# Reshaping an antibody against a putative transcriptional regulator

The target was a putative transcriptional regulator from Pseudomonadota, or possibly one domain of it. The antibody Fv addressed a site made of helices and adjoining loops, where charged and hydrophobic side chains lay close together.

Target sequence: MDKVTLQTKLGTAVRERRQALEYSQDTFADAIGMHRAYYSAIERGERNVTLATLAKVAEGLDMPIAALMAQAKL

Starting Fv: VH: QVQLVQSGAEVKKPGASVKVSCKASGYDFTYFGLHWVRQAPGQGLEWMGRILILFGTTKYAPRLQDRVTMTRDTSTSTVYMELSSLRSEDTAVYYCARGPGNETAYWGQGTTVTVSS VL: DVVMTQSPLSLPVTLGQPASISCKSSQSLVGSDGERLLNWFQQRPGQSPRRLIYEASNRDSGVPDRFSGSGSGTDFTLKISRVEAEDVGVYYCMQRLDGPFTFGQGTRLEIK

The predicted pose of the binder on its target:
Amino acid sequence: MDKVTLQTKLGTAVRERRQALEYSQDTFADAIGMHRAYYSAIERGERNVTLATLAKVAEGLDMPIAALMAQAKL
Amino acid sequence: QVQLVQSGAEVKKPGASVKVSCKASGYDFTYFGLHWVRQAPGQGLEWMGRILILFGTTKYAPRLQDRVTMTRDTSTSTVYMELSSLRSEDTAVYYCARGPGNETAYWGQGTTVTVSS
Amino acid sequence: DVVMTQSPLSLPVTLGQPASISCKSSQSLVGSDGERLLNWFQQRPGQSPRRLIYEASNRDSGVPDRFSGSGSGTDFTLKISRVEAEDVGVYYCMQRLDGPFTFGQGTRLEIK
Repeated sequence: MDKVTLQTKLGTAVRERRQALEYSQDTFADAIGMHRAYYSAIERGERNVTLATLAKVAEGLDMPIAALMAQAKL
Repeated sequence: QVQLVQSGAEVKKPGASVKVSCKASGYDFTYFGLHWVRQAPGQGLEWMGRILILFGTTKYAPRLQDRVTMTRDTSTSTVYMELSSLRSEDTAVYYCARGPGNETAYWGQGTTVTVSS
Repeated sequence: DVVMTQSPLSLPVTLGQPASISCKSSQSLVGSDGERLLNWFQQRPGQSPRRLIYEASNRDSGVPDRFSGSGSGTDFTLKISRVEAEDVGVYYCMQRLDGPFTFGQGTRLEIK
């Protein structure tokens, strides 16, 4: 699976979960202490995130990393 | 058939507390957050706060944050809202609502709480 | 808190005629990504509220297509193309830009 597909699948799953929790993109980024533009790029599949960043996002999404990866089909 | 079923009506005196339950069924209980909204007689809607189910993360309306506590019990698929130091102004119908993002929203039937001396 | 102002507060409408409800916010409800953070709710007499419209213009499941939402920035509109008897109730806009989420005062729609 290429890098673009991995990042797009993760970004889609992150966005879907954020929307299910009724966060705006901006308020979610603020809630997890992440710059809004950087978070927006994660949702668009434009970032190859570190494990530390992934853990921060998953915690904010009220979700274990393993469950987030499963939702992303990774 | 998503359902949110709330506990029955309550009559309380000023200074007491009330705990309203909201039992969820028909969906993955941990996937969506649950909100509480109240409506005083003849008035509009007031958002009280919400709880995210898996880790129990809450956000409360600042006006109520000193008096409101939201909890959940995943074993019974139930969310609780407790409001303390009740005043007559807290007389209202209290609703739980599943916050669906882009999916269909669902609301409980409402719980009437009356605060009178 | 973001203040939401609805007009009119009372809306008598002849059956079959259009209705329009305005909602204005004290600050822009458009996020950095273009999301419009405005929902519309209906509360029929004696019932729980029901979401009609999310993100300013998307109808919830089961909402008839005679309901439409529009607007951006601070100005939003809910329209009913042909009012039916079942549309009687109170309509609320709600912002979800930032907590606390806040509602407009409500618009009472009645058949005259």

Every structure and binding outcome described here was computed rather than measured. H: and L: mark the antibody's heavy and light chains, unprefixed residues belong to the target, and numbering is sequential along each chain.

In the starting model, CDR-H1 lay against Arg17 and Ala20, CDR-H2 hydrogen-bonded to Asp62 through its backbone, and CDR-H3 reached Gln19 and Glu22. CDR-L1 covered Arg18 and the stretch from Ser24 to Asp26.

## 1. H:Gly33→Pro/H:Phe55→Tyr

Against the target, the H:Gly33→Pro/H:Phe55→Tyr mutant was predicted to perform better than the starting design. In CDR-H1, proline rested against Leu21, which glycine had only grazed. In CDR-H2, tyrosine kept phenylalanine's contacts with Asp62 and Met63. Elsewhere, L:Asp33 gained salt bridges to Arg15 and Arg18, while H:Thr30 lost its hydrogen bond to Arg17 and H:Phe32 its packing against Ala20.

Proline may have filled a small hydrophobic gap and stiffened the loop, though neither substitution was made alone. Both were carried forward as the running best.

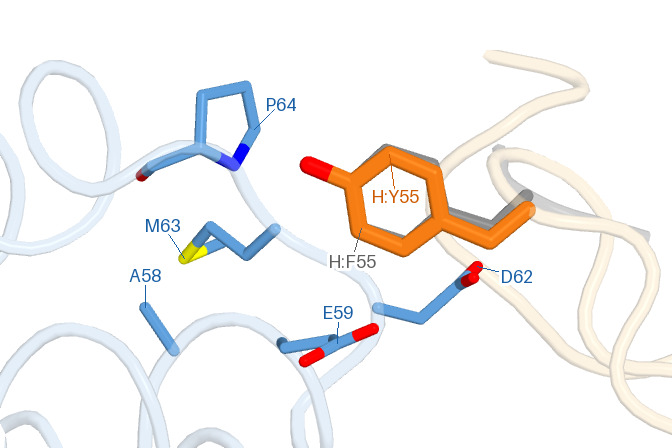
H:Phe55→Tyr beside Asp62, Met63 and Pro64, with the old side chain in gray, the new one in orange and target residues in blue. Throughout, dashed lines are the polar contacts of just the one model drawn; a bond that most other predictions lack is treated as absent in the text.

## 2. H:Leu52→Gly

H:Leu52→Gly was flagged for a large loss in predicted affinity. This CDR-H2 leucine had lain against Leu21 and Asp62, and without it the antibody could not be placed reliably on the target. Glycine probably removed hydrophobic support and loosened the loop.

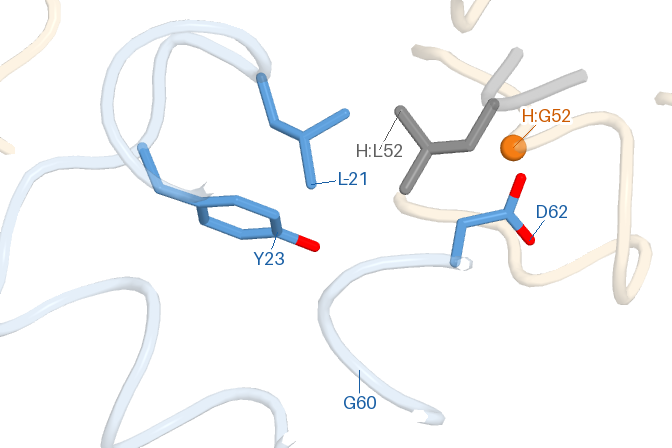
H:Leu52→Gly near Leu21, Tyr23 and Asp62.

## 3. H:Pro33→Met/H:Pro100→His

Once H:Pro33→Met/H:Pro100→His was made, the modelled interaction was undermined. Methionine still met Leu21 and also reached Glu22, but histidine in CDR-H3 gave up most of proline's contact with Glu22. Losing the prolines' compact shapes may have mattered, although the contacts offered no clear explanation.

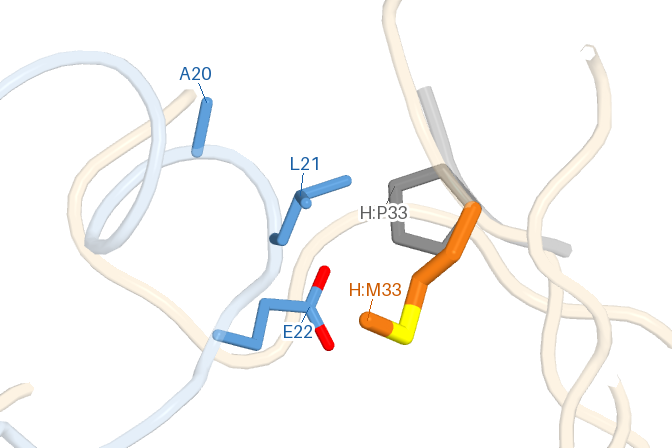
H:Pro33→Met beside Ala20, Leu21 and Glu22.

## 4. H:Tyr31→Leu/L:Asp33→Ser

Carrying H:Tyr31→Leu/L:Asp33→Ser, the antibody was expected to bind more weakly than the running best. Leucine kept the CDR-H1 backbone hydrogen bond to Arg17 but lost the ring's packing against Arg17 and Ala20. In CDR-L1, serine exchanged the salt bridges to Arg15 and Arg18 for a hydrogen bond to Gln25, plausibly a poor trade beside positively charged side chains.

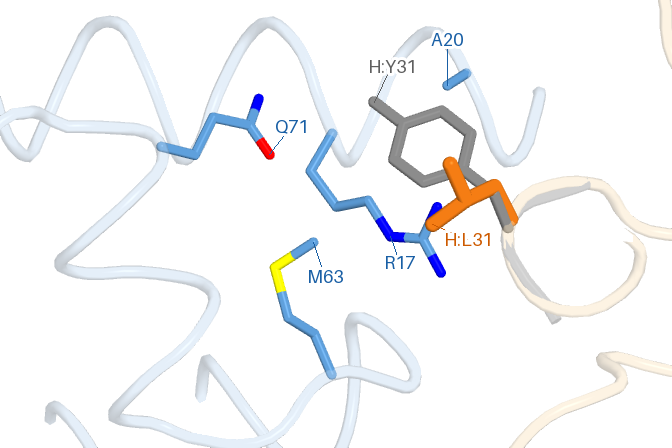
H:Tyr31→Leu near Arg17, Ala20 and Gln71.

## 5. L:Glu35→Tyr/L:Phe101→His

L:Glu35→Tyr/L:Phe101→His greatly weakened predicted binding. Tyrosine in CDR-L1 leaned on Gln19 and hydrogen-bonded to its backbone, but could not replace glutamate's salt bridge to Arg18. Histidine in CDR-L3 made no lasting contact where phenylalanine had brushed Glu22.

Glu22 gained salt bridges to L:Arg51 and L:Arg96 but lost its bond to H:His35, and CDR-H2 lost packing against Leu21 and Met63. The new charge pairs apparently could not compensate.

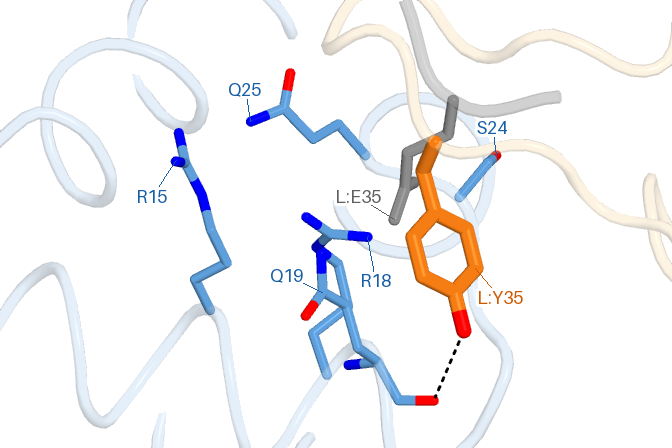
L:Glu35→Tyr beside Arg15, Arg18 and Gln19.

## 6. H:Pro33→Phe

Against the target, the H:Pro33→Phe mutant was predicted to perform far worse than the running best. Proline had nestled against Leu21, whereas phenylalanine yielded no trustworthy model of the complex. The aromatic ring was probably too large for this space.

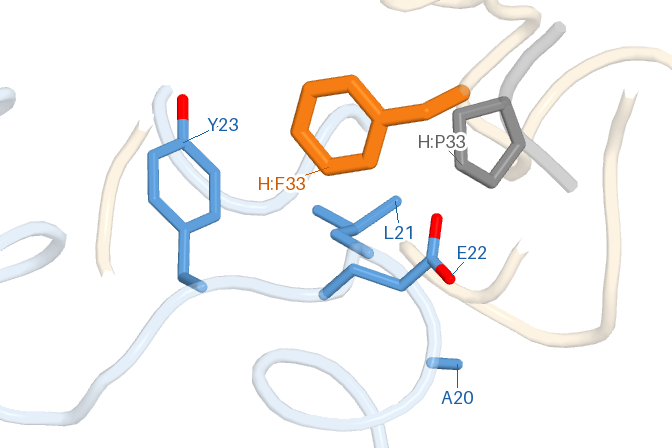
H:Pro33→Phe overlaid on the earlier design's pose, near Ala20, Leu21, Glu22 and Tyr23.

## 7. H:Tyr31→Asp/L:Asp33→Asn

For H:Tyr31→Asp/L:Asp33→Asn, the prediction flagged a large affinity loss. The short aspartate kept the backbone bond to Arg17 without covering Arg17 and Ala20 as tyrosine had. Asparagine hydrogen-bonded to Gln25 but lacked the charge to pair with Arg15 and Arg18. CDR-H2 also lost packing against Leu21 and Met63, so the cost may have been spread across several loops.

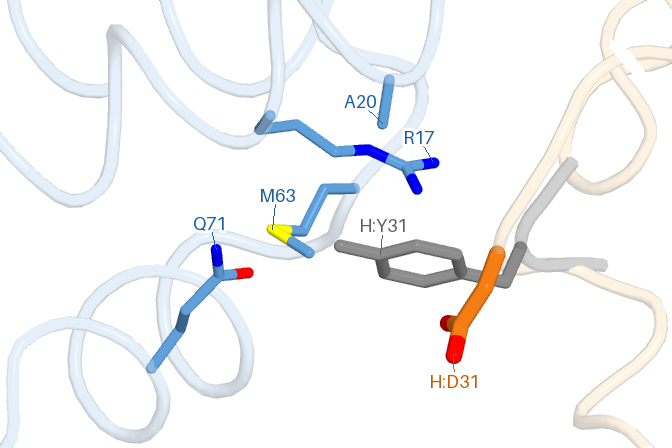
H:Tyr31→Asp near Arg17, Ala20 and Gln71.

## 8. H:Gly99→Leu/L:Arg96→Gly

With H:Gly99→Leu/L:Arg96→Gly in place, the computed interaction weakened. These CDR-H3 and CDR-L3 positions only skimmed Glu22 before and after, and arginine's faint contact with Tyr23 disappeared. H:Tyr55 lost its packing against Met63, yet H:Phe32 and H:Asn102 settled against Ala20, and H:Asn102 bonded to the Glu16 backbone. These mixed changes did not explain the result.

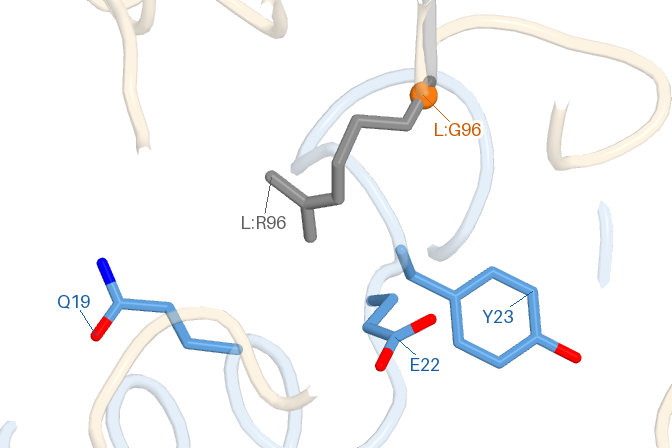
L:Arg96→Gly beside Gln19, Glu22 and Tyr23.

## 9. H:Tyr31→Glu/L:Asp33→Asn

Carrying H:Tyr31→Glu/L:Asp33→Asn, the antibody was predicted to be a weaker binder than the running best. Glutamate, though longer than aspartate, likewise retained only the backbone bond to Arg17. Asparagine stayed against Gln25 without the arginine salt bridges, and L:Asp98 lost contact with Thr27. The missing ring, the missing CDR-L1 charge or both could have been responsible.

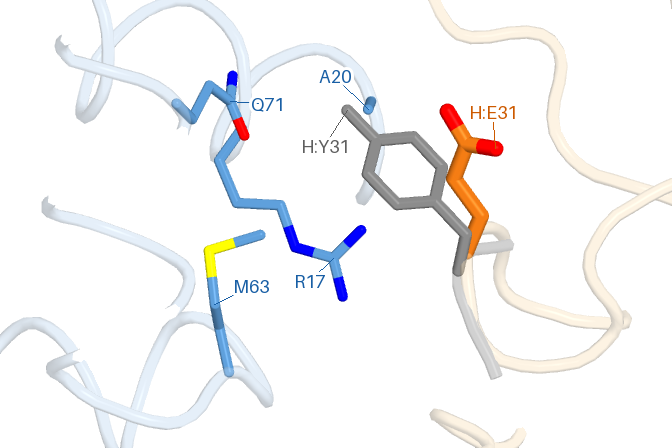
H:Tyr31→Glu near Arg17, Ala20 and Gln71.

## 10. H:Tyr31→Arg/L:Phe101→His

H:Tyr31→Arg/L:Phe101→His sharply weakened modelled binding. Arginine preserved the backbone bond but lost tyrosine's packing against Arg17 and Ala20, and its positive charge may have been unwelcome near Arg17. Histidine sat more firmly against Glu22 than phenylalanine had. Both mutants containing this histidine fared far worse, though its own effect was never isolated.

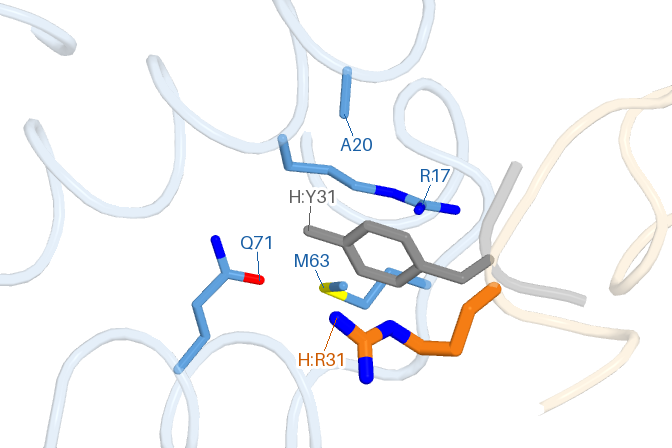
H:Tyr31→Arg near Arg17, Ala20 and Gln71.

## 11. H:Leu54→Tyr/L:Gly31→Asp

Against the target, the H:Leu54→Tyr/L:Gly31→Asp mutant was predicted to outperform the running best. Tyrosine in CDR-H2 kept leucine's backbone bond to Asp62 and its packing across Asp62, Met63 and Pro64. In CDR-L1, where glycine had made no stable contact, aspartate met Ser24 and Asp26 and hydrogen-bonded to the Gln25 backbone.

H:Phe32 also regained Ala20 and L:Arg96 bonded to the Glu22 backbone, while L:Glu35 let go of Gln19. The added contacts may have outweighed any repulsion between the new aspartate and Asp26. Both substitutions joined the running best.

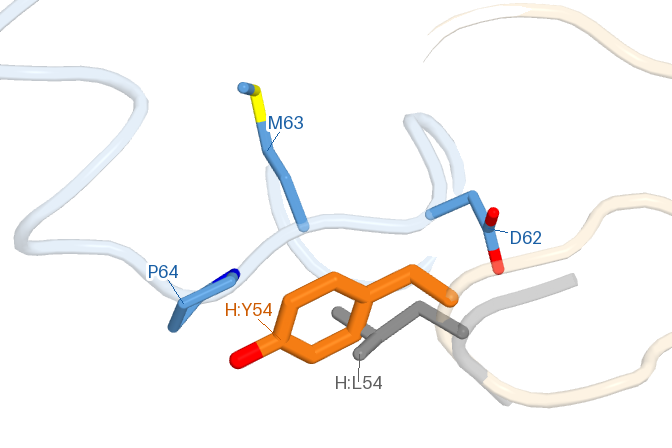
H:Leu54→Tyr beside Asp62, Met63 and Pro64.

## 12. H:Phe32→Met/H:Tyr54→Lys

H:Phe32→Met/H:Tyr54→Lys was flagged for a steep drop in computed affinity. Methionine scarcely reached Ala20, where phenylalanine had rested, and lysine held on to Asp62 and Pro64 but lost Met63. Despite its charge, lysine formed no salt bridge with Asp62. H:Tyr31 also slipped off Ala20, suggesting that the aromatic rings had suited these nonpolar patches better than flexible chains did.

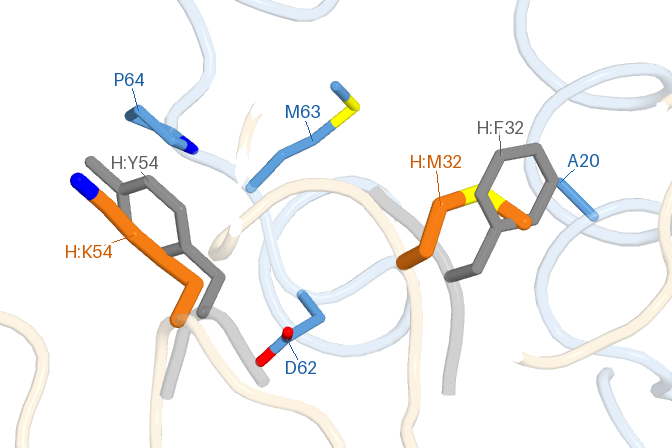
H:Phe32→Met/H:Tyr54→Lys with Ala20, Asp62, Met63 and Pro64.

## 13. H:Tyr31→Glu/H:Pro33→Gly

Once H:Tyr31→Glu/H:Pro33→Gly was made, the predicted interaction was severely undermined. In the running best, tyrosine had covered Arg17, Ala20 and Gln71 and hydrogen-bonded to Gln71. Glutamate kept only the backbone bond to Arg17, and glycine left Leu21 almost untouched. H:Thr30 regained its bond to Arg17, but CDR-H1 had probably surrendered too much packing.

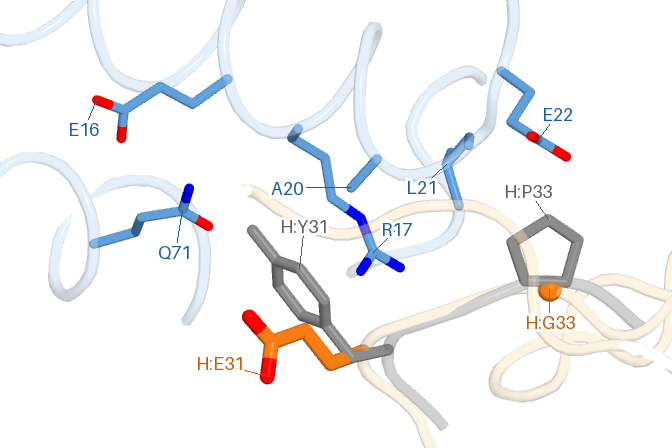
H:Tyr31→Glu/H:Pro33→Gly near Arg17, Ala20, Leu21 and Gln71.

## 14. H:Pro100→Gly

Carrying H:Pro100→Gly, the antibody was expected to bind more strongly than the running best. Proline in CDR-H3 had pressed against Glu22, whereas glycine only brushed Ala20 and Glu22. The gains appeared on the light chain, where L:Glu35 added a salt bridge to Arg15 and recovered its hydrogen bond to Gln19. A smaller, more flexible residue may have let the neighbouring loops settle better. The substitution was carried forward.

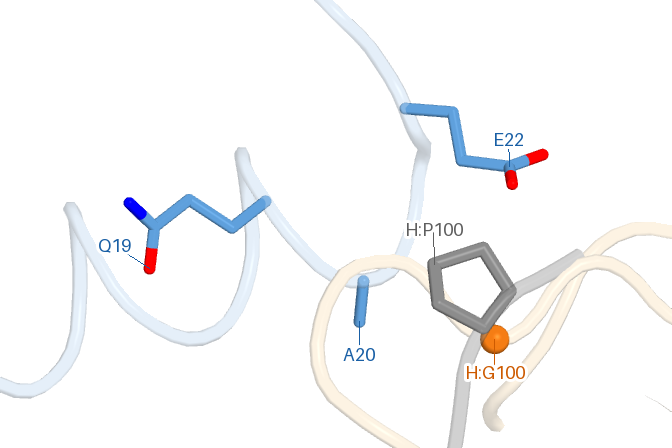
H:Pro100→Gly beside Gln19, Ala20 and Glu22.

## 15. H:Tyr55→Arg/L:Leu97→Ala

H:Tyr55→Arg/L:Leu97→Ala had essentially no effect on predicted binding. Arginine kept the backbone bond and packing at Asp62 while trading Met63 for Glu59, perhaps an even exchange. In CDR-L3, leucine had only grazed Ser24 and Thr27, and alanine still grazed Thr27. L:Asp33 lost its salt bridge to Arg18. The running best stayed as it was.

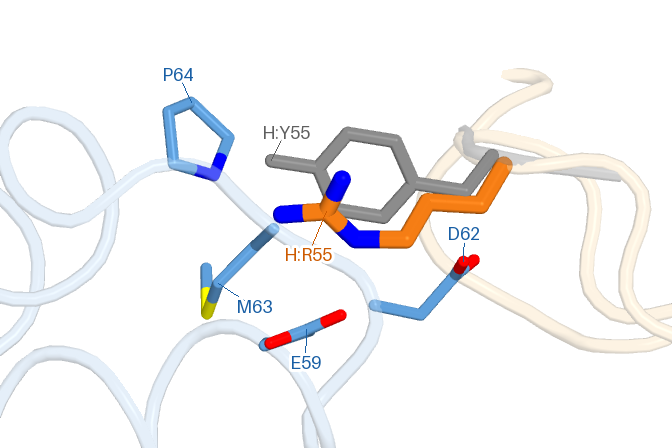
H:Tyr55→Arg near Glu59, Asp62 and Met63.

## 16. H:Tyr31→Asp/H:Ile53→Leu

Against the target, the H:Tyr31→Asp/H:Ile53→Leu mutant was predicted to perform on par with the running best. Leucine preserved isoleucine's backbone bond to Asp62. Aspartate kept the backbone bond to Arg17 but lost tyrosine's other contacts with Arg17, Ala20 and Gln71, while H:Thr30 gained a backbone bond to Arg17. The ring was evidently dispensable in this setting, for reasons the contacts left unclear. Neither substitution was kept.

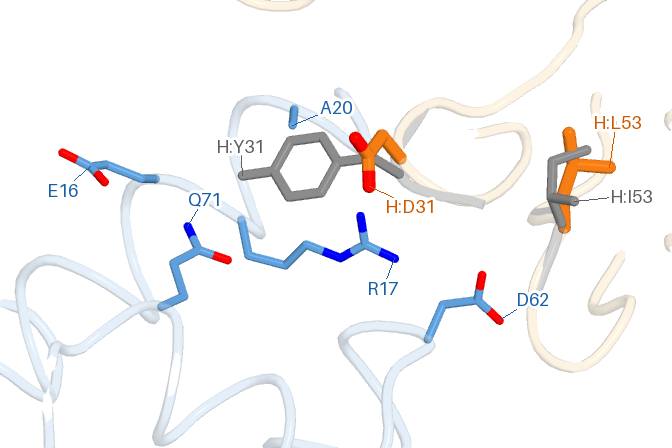
H:Tyr31→Asp/H:Ile53→Leu with Arg17, Ala20, Asp62 and Gln71.

## The final design

The best design overall was mutant 14, which combined H:Gly33→Pro/H:Leu54→Tyr/H:Phe55→Tyr/H:Pro100→Gly/L:Gly31→Asp. It was predicted to bind far better than the starting Fv, and its interface was modelled with confidence.

Final Fv: VH: QVQLVQSGAEVKKPGASVKVSCKASGYDFTYFPLHWVRQAPGQGLEWMGRILIYYGTTKYAPRLQDRVTMTRDTSTSTVYMELSSLRSEDTAVYYCARGGGNETAYWGQGTTVTVSS VL: DVVMTQSPLSLPVTLGQPASISCKSSQSLVDSDGERLLNWFQQRPGQSPRRLIYEASNRDSGVPDRFSGSGSGTDFTLKISRVEAEDVGVYYCMQRLDGPFTFGQGTRLEIK

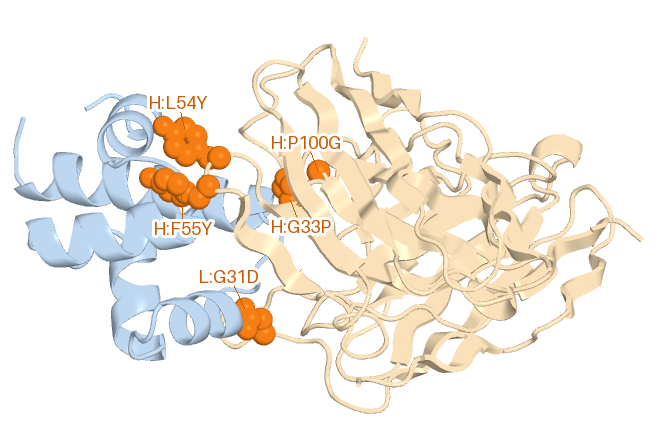
The whole final complex, with the target in pale blue, the antibody in pale orange and side chains that differ from the start as orange spheres.

## What this target wants from a binder

The predictions favored snug hydrophobic packing around Leu21, supplied by a compact proline at H:33 and leucine at H:52. They also favored a CDR-H2 backbone that hydrogen-bonded to Asp62 from H:53 through H:55, with tyrosines beside Met63 and Pro64, although arginine was tolerated at H:55 in one pairing. Aromatic rings at H:31 and H:32 covered Arg17 and Ala20, but the case for H:Tyr31 depended on the accompanying substitutions.

On the polar side, the favored design placed acidic L:Asp33 and L:Glu35 opposite Arg15 and Arg18, with L:Asp31 and L:Ser32 hydrogen-bonding along Gln25 and Asp26. H:His35, H:Arg50 and H:Asn102 bonded to Glu22, Tyr23 and Gln19 respectively, though none was varied. Glycine was preferred to proline at H:100.

The clearest predicted liabilities were phenylalanine at H:33 and glycine at H:52. Paired substitutions also argued, less directly, against neutralizing L:33 or L:35, putting histidine at L:101, or replacing the rings at H:32 and H:54 with flexible chains.